Substitutions in a nanobody against a DUF4258 protein

A phenylalanine on a beta strand marked the centre of the site on the target, a DUF4258 domain-containing protein from Burkholderiales. All structures and binding effects described here were predicted by computation, and none was measured.

Target sequence: MPRKPTKNQWETLIRHLSVESGSVFFTRHALARMRERQITRLQVLEVLQRGVIRREPEPDIKTGHTLCRMERAITGRNIGVVLALEDASAGAGIVVTALLIGE

Starting nanobody: QLQLVESGGGLVQAGGSLRLSCTASGRVHLMGWFRQGPGKEREFVALIFVSSGFTYYADSVKGRFTISRDNAKNTLYLQMNSLKSEDTAVYYCAANPSPNLRTEADFYWGKGTRVTVSS

This is the structural model for those sequences.
């Protein structure tokens, strides 16, 4: 039986996926949120590569995927990026949205 | 240049099933299905990462549609079950041959195959 993945295990996976080209796909919704909030693709990658998880990753009941939020303060703004992942050993991830945390 | 050829569209009764196919002429890293209904913008349906096999679905089709791939034939499938009139659309195969391009803007597109779901 698999044990519940730790925060650090999820962070390690996400950093790996964001460095491995072709492992992350941006939805149209995520791109629209990024445009509205003036969050660049480079800033998203920085959050995925160097951010931390502060909220417990939660399963999406509809899909069975796990939703993880990576967070990082960049240029005075706390940026969050939400990924959908199959599990803690996933080979790919979907950026489902990006947001400014604390608003 | 990457070529994508869809097939399998047609007329089907609500509640019925249909399977779409798409054959790619060259190497692809990411494939998917999109659709455009009458008077609507093209919308995402499903995608599959070729190497990992990871799949992702639009909420409107989860549990009814299954994306899969035959790697030997370089062919993408969409199994559509429990079809509804809202699923009436032209279905487009999409693919990205490059590992460095990761949005809808980076896709090559097929010509589409029409699916009509009658009530």
């Amino acid at each position: 039986m698999p044990r519940k993945p730790t925060k650090n295990q999820w962070e390690t996976l996400i950093r790996h996926l964001s460095v491995e080209s072709g492992s992350v796909f941006f939805t149209r919704h995520a791109l629209a949120r990024m445009r509205e909030r003036q969050i660049t693709r480079l800033q998203v990658l920085e959050v995925l590569q160097r951010g931390v998880i502060r909220r417990e990753p939660e399963p999406d009941i509809k899909t069975g995927h796990t939703l993880c939020r990576m967070e990082r303060a960049i240029t005075g703004r706390n940026i969050g990026v939400v990924l959908a992942l199959e599990d803690a050993s996933a080979g790919a991830g979907i950026v489902v949205t990006a947001l400014l945390i604390g608003e | 240049q990457l070529q994508l050829v869809e097939s399998g569209g047609g007329l089907v009764q609500a509640g019925g099933s249909l399977r779409l196919s798409c054959t790619a002429s060259g190497r692809v890293h990411l494939m998917g299905w999109f659709r455009q209904g009458p008077g609507k913008e093209r919308e995402f349906v499903a995608l599959i990462f070729v190497s990992s096999g990871f799949t992702y679905y639009a909420d409107s089709v989860k549990g009814r549609f299954t994306i899969s791939r035959d790697n030997a034939k370089n062919t993408l499938y969409l199994q559509m079950n429990s079809l509804k009139s809202e699923d009436t659309a032209v279905y487009y195969c999409a693919a990205n041959p490059s590992p460095n391009l990761r949005t809808e803007a980076d896709f090559y597109w097929g010509k589409g195959t029409r699916v009509t779901v009658s009530s």

Residues were numbered sequentially along each chain, not by an antibody scheme. At the start, that phenylalanine, target Phe25, was surrounded by binder Leu30, Leu47, Phe49 and Phe107. The binder's second complementarity-determining region (CDR2) covered a neighbouring patch around target Ile94, while CDR3 ran past the Phe25 strand to a helix bearing target Arg28.

The binder was first modified by changing phenylalanine 54 to threonine, and its predicted affinity fell. In CDR2, the ring had rested against target His65, Glu86, Ala92, Gly93 and Ile94. The mutant could not be placed reliably on the target, perhaps because threonine was too small to span this patch.

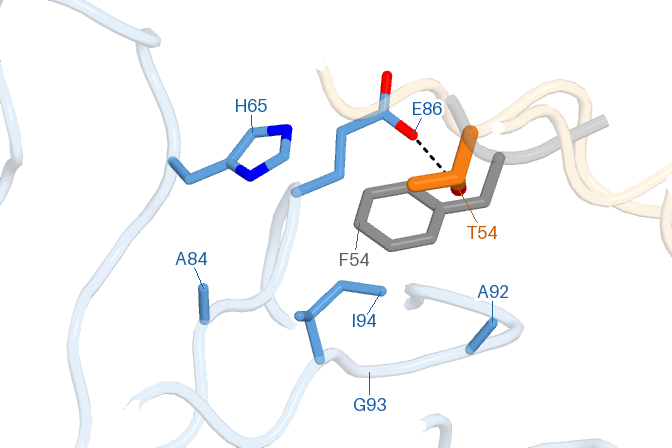
Phenylalanine 54 to threonine, with the old side chain gray, the new one orange, and target residues including His65, Glu86 and Ile94 blue. Here and below, any dashes link polar atoms that lie close in one sampled model; some don't hold up in repeat predictions, and the text doesn't count them.

When phenylalanine 49 was changed to methionine, the binder was predicted to bind less strongly. Phe49 had touched target Ser23, Phe25, Ala92 and Ile94, bridging two stretches of chain. Methionine gave no dependable binding position, suggesting that a flexible hydrophobic chain was a poor substitute for a rigid ring.

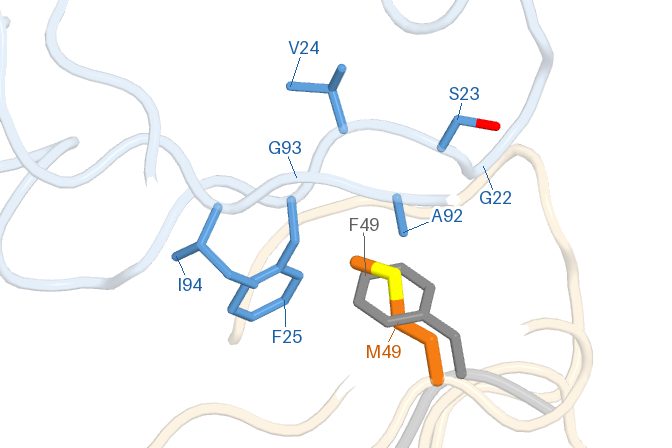
Phenylalanine 49 to methionine, with target Ser23, Phe25, Ala92 and Ile94.

Incorporating phenylalanine 54 to arginine reduced the computed affinity. Arginine might in principle have paired with target Glu86, but the modelled complex was too uncertain to support this. Length and charge apparently could not replace the ring's packing between target His65 and Ile94.

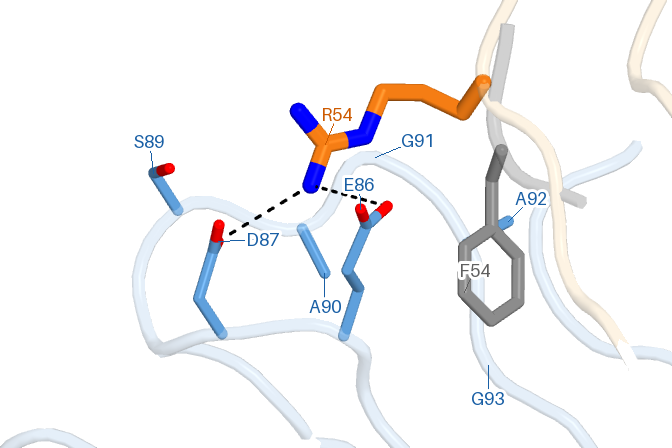
Phenylalanine 54 to arginine, with target Glu86, Asp87 and Ser89 through Gly93.

With glutamate 104 changed to aspartate, predicted affinity dropped. Binder Glu104 had formed a salt bridge from CDR3 to target Arg28. Aspartate kept the charge but was one methylene shorter, so reach may have mattered, although the mutant's own contacts remained unresolved.

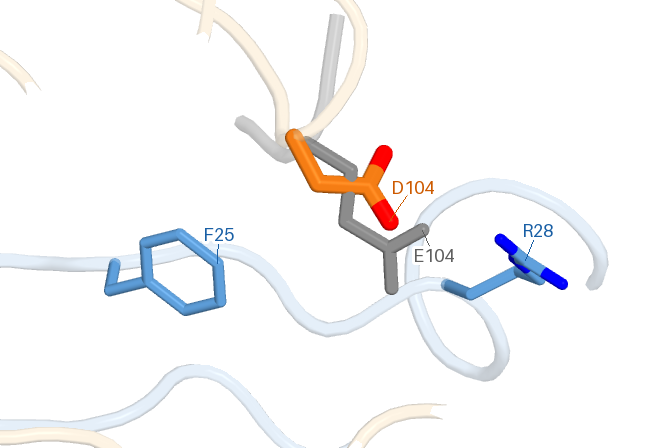
Glutamate 104 to aspartate, overlaid on the earlier design's pose, with target Phe25 and Arg28.

A binder carrying threonine 103 to tryptophan was expected to bind more weakly. The small threonine had sat against Leu31 on a target helix. No convincing complex emerged with tryptophan, whose indole was plausibly too bulky for that space.

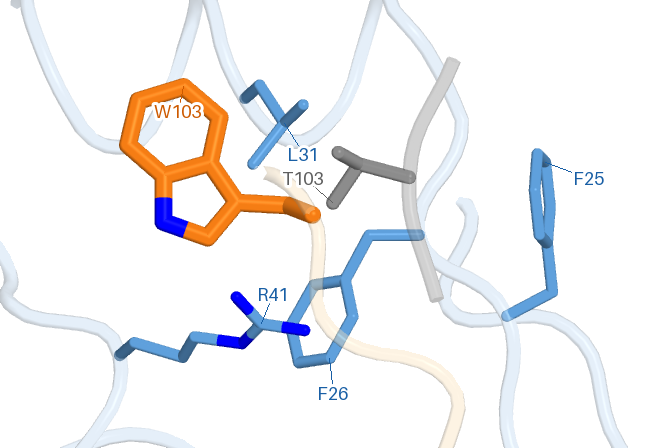
Threonine 103 to tryptophan, overlaid on the earlier design's pose, with target Phe25, Phe26, Leu31 and Arg41.

Introducing phenylalanine 49 to glutamate lowered the modelled affinity. It put a charge where the ring had met target Phe25 and Ile94, and left the binder's placement uncertain. Burying a carboxylate among nonpolar groups probably added a cost to the loss of the ring.

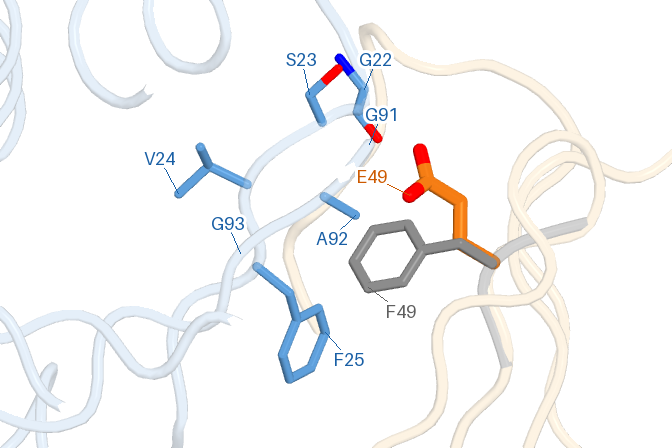
Phenylalanine 49 to glutamate, overlaid on the earlier design's pose, with target Gly22 through Phe25 and Gly91 through Gly93.

The substitution leucine 30 to valine was made in CDR1, and predicted affinity declined. Leucine had reached target Phe25, which the shorter valine may have been unable to do, though no trustworthy structure was available to show it. The starting design remained the running best.

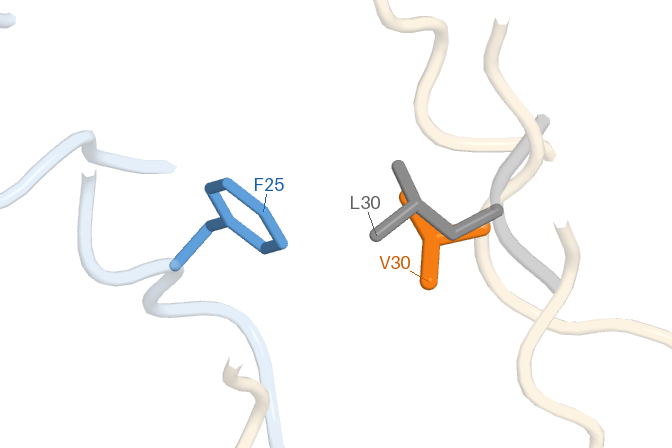
Leucine 30 to valine, with target Phe25.

When arginine 102 was changed to tyrosine, the binder was predicted to bind more strongly. Arg102 in CDR3 had lain against target Ser21, Gly22 and Val24, its backbone hydrogen-bonded to that of Phe26. Tyrosine kept that bond, added a backbone bond to target Val24, and rested on Gly22 and Phe25. Binder Leu101 also gained contact with target Val24. Aromatic packing may have helped the loop pair with the edge of the target strand. This mutant became the running best.

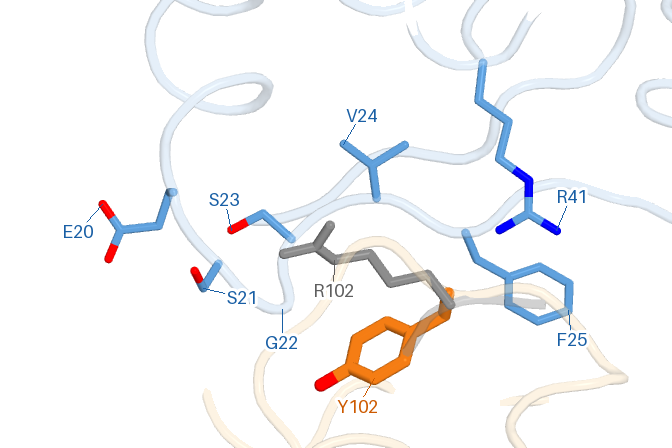
Arginine 102 to tyrosine, with target Glu20 through Phe25 and Arg41.

Adding leucine 47 to phenylalanine to that design reduced its predicted affinity. Either side chain at this framework position touched target Phe25, but in the mutant binder Phe49 lost contact with target Val24, and binder Thr103 with target Phe26. The larger ring seemed to unsettle the surrounding packing, and leucine was retained.

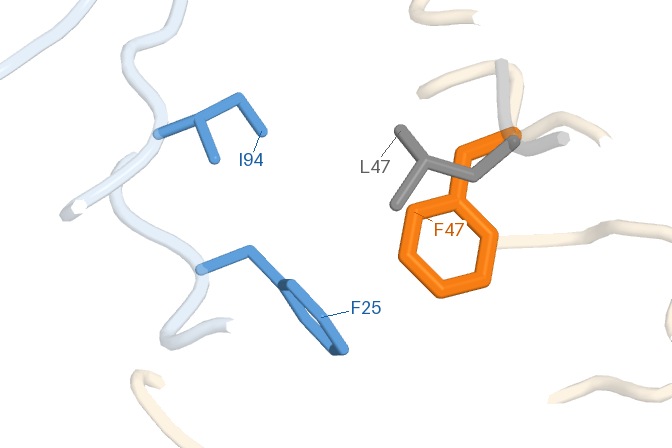
Leucine 47 to phenylalanine, with target Phe25 and Ile94.

The binder was next modified by changing serine 98 to lysine, and its computed affinity rose. Neither residue at this CDR3 position made lasting contact with the target. Elsewhere, hydrogen bonds appeared from binder His29 to target Ser23 and, involving backbone atoms, from binder Thr55 to target His65 and binder Asn100 to target Val24. Binder Leu30 and Phe49 lost contact with target Phe25, as did Tyr102 with target Gly22. The effect was presumably indirect, and the contacts did not reveal its cause. Lys98 joined Tyr102 in the running best.

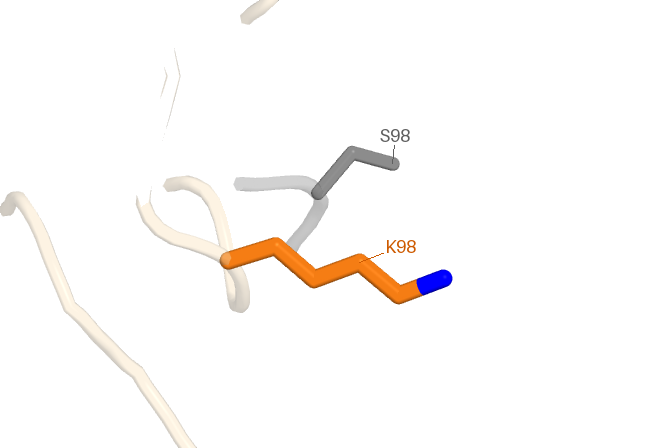
Serine 98 to lysine, with no target residue near enough to be drawn.

With phenylalanine 54 changed to serine, this design was expected to bind far less strongly. The ring's broad contact with target His65, Ile94 and their neighbours gave way to a glancing touch on Glu86, Gly91 and Ala92. The bond from binder Thr55 to target His65 was among the other losses, which new contacts elsewhere did not offset. Like threonine and arginine, serine pointed to a need for a broad nonpolar face here.

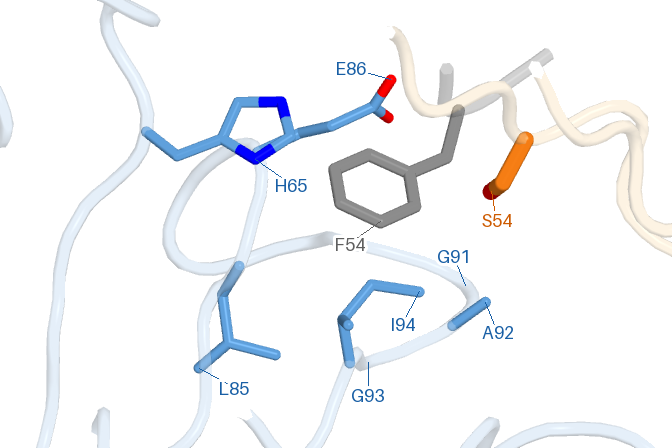
Phenylalanine 54 to serine, with target His65, Glu86 and Gly91 through Ile94.

Incorporating leucine 101 to valine left predicted affinity about the same. Leucine had reached from CDR3 to target Ser18, Val24 and Leu45, whereas valine met Phe26 and Leu45. This largely hydrophobic patch appeared to accept either aliphatic shape, and the running best kept leucine.

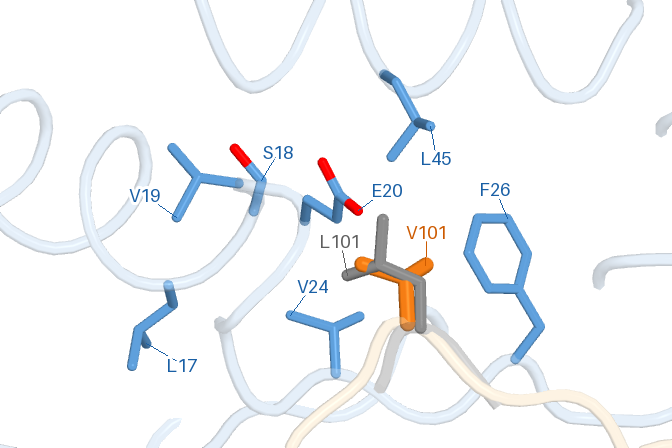
Leucine 101 to valine, with target Ser18, Val24, Phe26 and Leu45.

The substitution tyrosine 56 to isoleucine was then made, and modelled affinity fell steeply. At the edge of CDR2, tyrosine had covered the target strand residues Ile94 and Val96. Isoleucine yielded no reliable arrangement of the two proteins, suggesting that hydrophobicity without the ring's reach and flatness was insufficient.

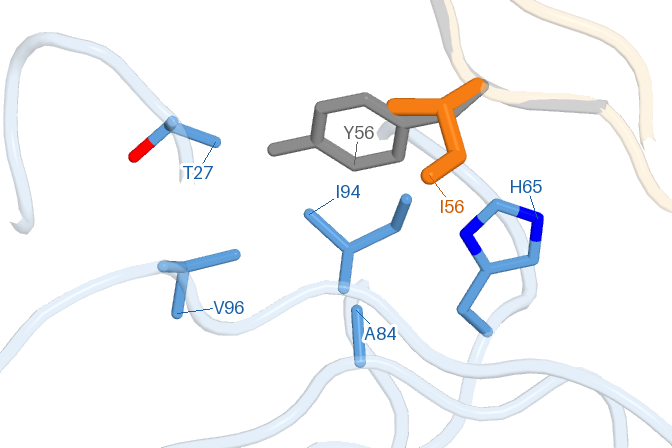
Tyrosine 56 to isoleucine, overlaid on the earlier design's pose, with target His65, Ile94 and Val96.

When serine 52 was changed to aspartate, the binder was predicted to bind much more weakly. Serine in CDR2 had touched Gly91 in a target loop, and aspartate kept that contact while adding a hydrogen bond to its backbone. The contacts therefore did not explain the loss, although stripping water from the carboxylate may have cost more than the bond returned.

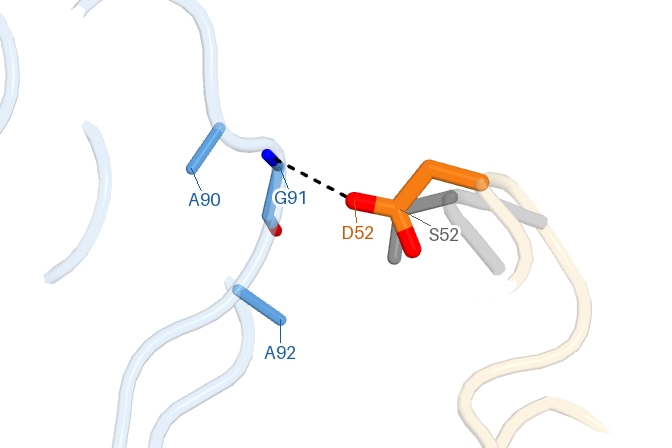
Serine 52 to aspartate, with target Ala90, Gly91 and Ala92.

Introducing asparagine 100 to glycine boosted the computed affinity. Both residues paired their backbones with those of target Gly22 and Val24, so no new contact accounted for the gain. Glycine, with its wider range of backbone angles, may have let CDR3 make these bonds with less strain. It was carried into the running best.

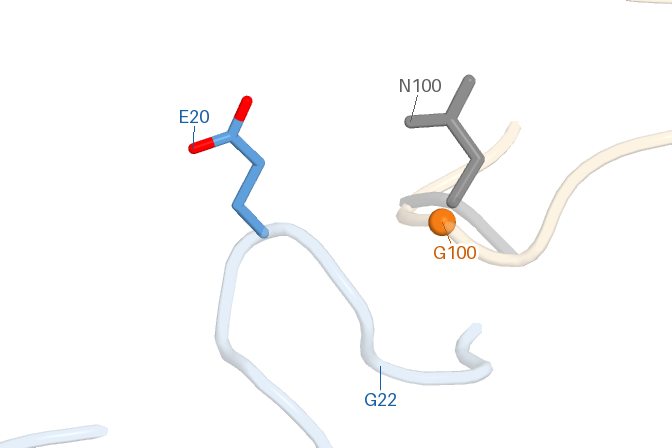
Asparagine 100 to glycine, with target Glu20 and Gly22.

That binder was modified by changing glycine 100 to aspartate, and its predicted affinity fell sharply. The backbone bond to target Gly22 survived, but the one to Val24 disappeared. Binder His29, Leu47 and Leu101 lost contacts with target Ser23, Ile94 and Ser18, respectively, although Tyr102 regained target Gly22. A side chain may have restored strain, and since asparagine had held the Val24 bond, the negative charge near target Glu20 was also a plausible cause.

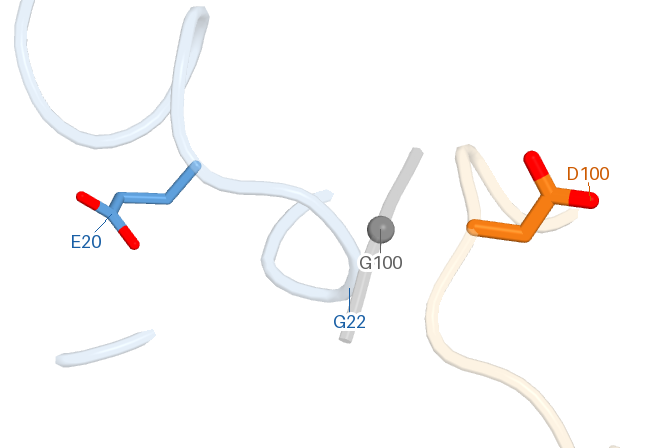
Glycine 100 to aspartate, with target Glu20 and Gly22.

A binder carrying phenylalanine 49 to leucine was expected to bind far less strongly. In the running best, the ring had contacted target Ser23, Val24, Ala92 and Ile94, but leucine met only Gly91 and Ala92. Neighbouring binder Ser52 and Phe54 lost contacts with target Gly91 and Gly93, and binder Arg42 came close to the like charge of target Arg28. Together with methionine and glutamate, this result suggested that the ring helped seat the whole binder.

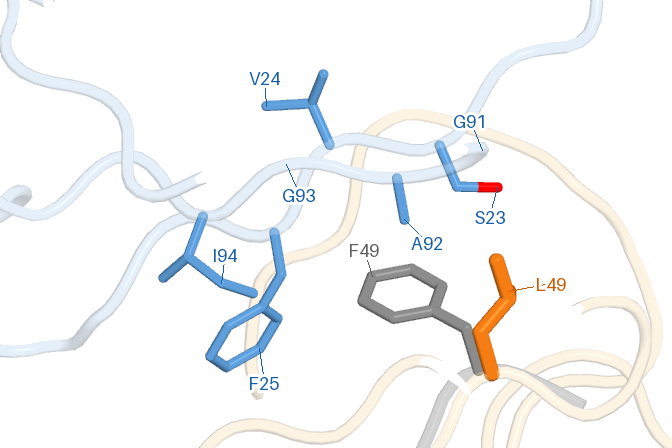
Phenylalanine 49 to leucine, with target Ser23 through Phe25 and Gly91 through Ile94.

The best design overall combined arginine 102 to tyrosine, serine 98 to lysine and asparagine 100 to glycine, all in CDR3. It was predicted to bind far better than the starting nanobody, and its interface was modelled with confidence.

Final nanobody: QLQLVESGGGLVQAGGSLRLSCTASGRVHLMGWFRQGPGKEREFVALIFVSSGFTYYADSVKGRFTISRDNAKNTLYLQMNSLKSEDTAVYYCAANPKPGLYTEADFYWGKGTRVTVSS

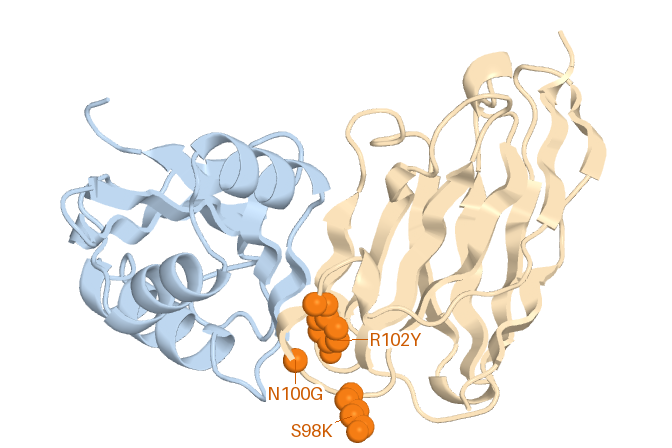
The whole final complex, with the target pale blue, the binder pale orange, and side chains differing from the start as orange spheres.

Against this target, the predictions favored aromatic rings at binder positions 49, 54 and 56, covering the surface around target Ile94. They also favored a CDR3 backbone paired with target Gly22, Val24 and Phe26, with glycine at binder position 100, tyrosine at 102 against target Phe25 and, for less clear reasons, lysine at 98. Binder position 101 accepted leucine or valine, while 104 did better with the longer glutamate opposite target Arg28. The changes to avoid in the binder, by the same predictions, were removing any of the three rings, shortening Leu30, adding aromatic bulk at 47 or 103, and placing a negative charge at 49, 52 or 100.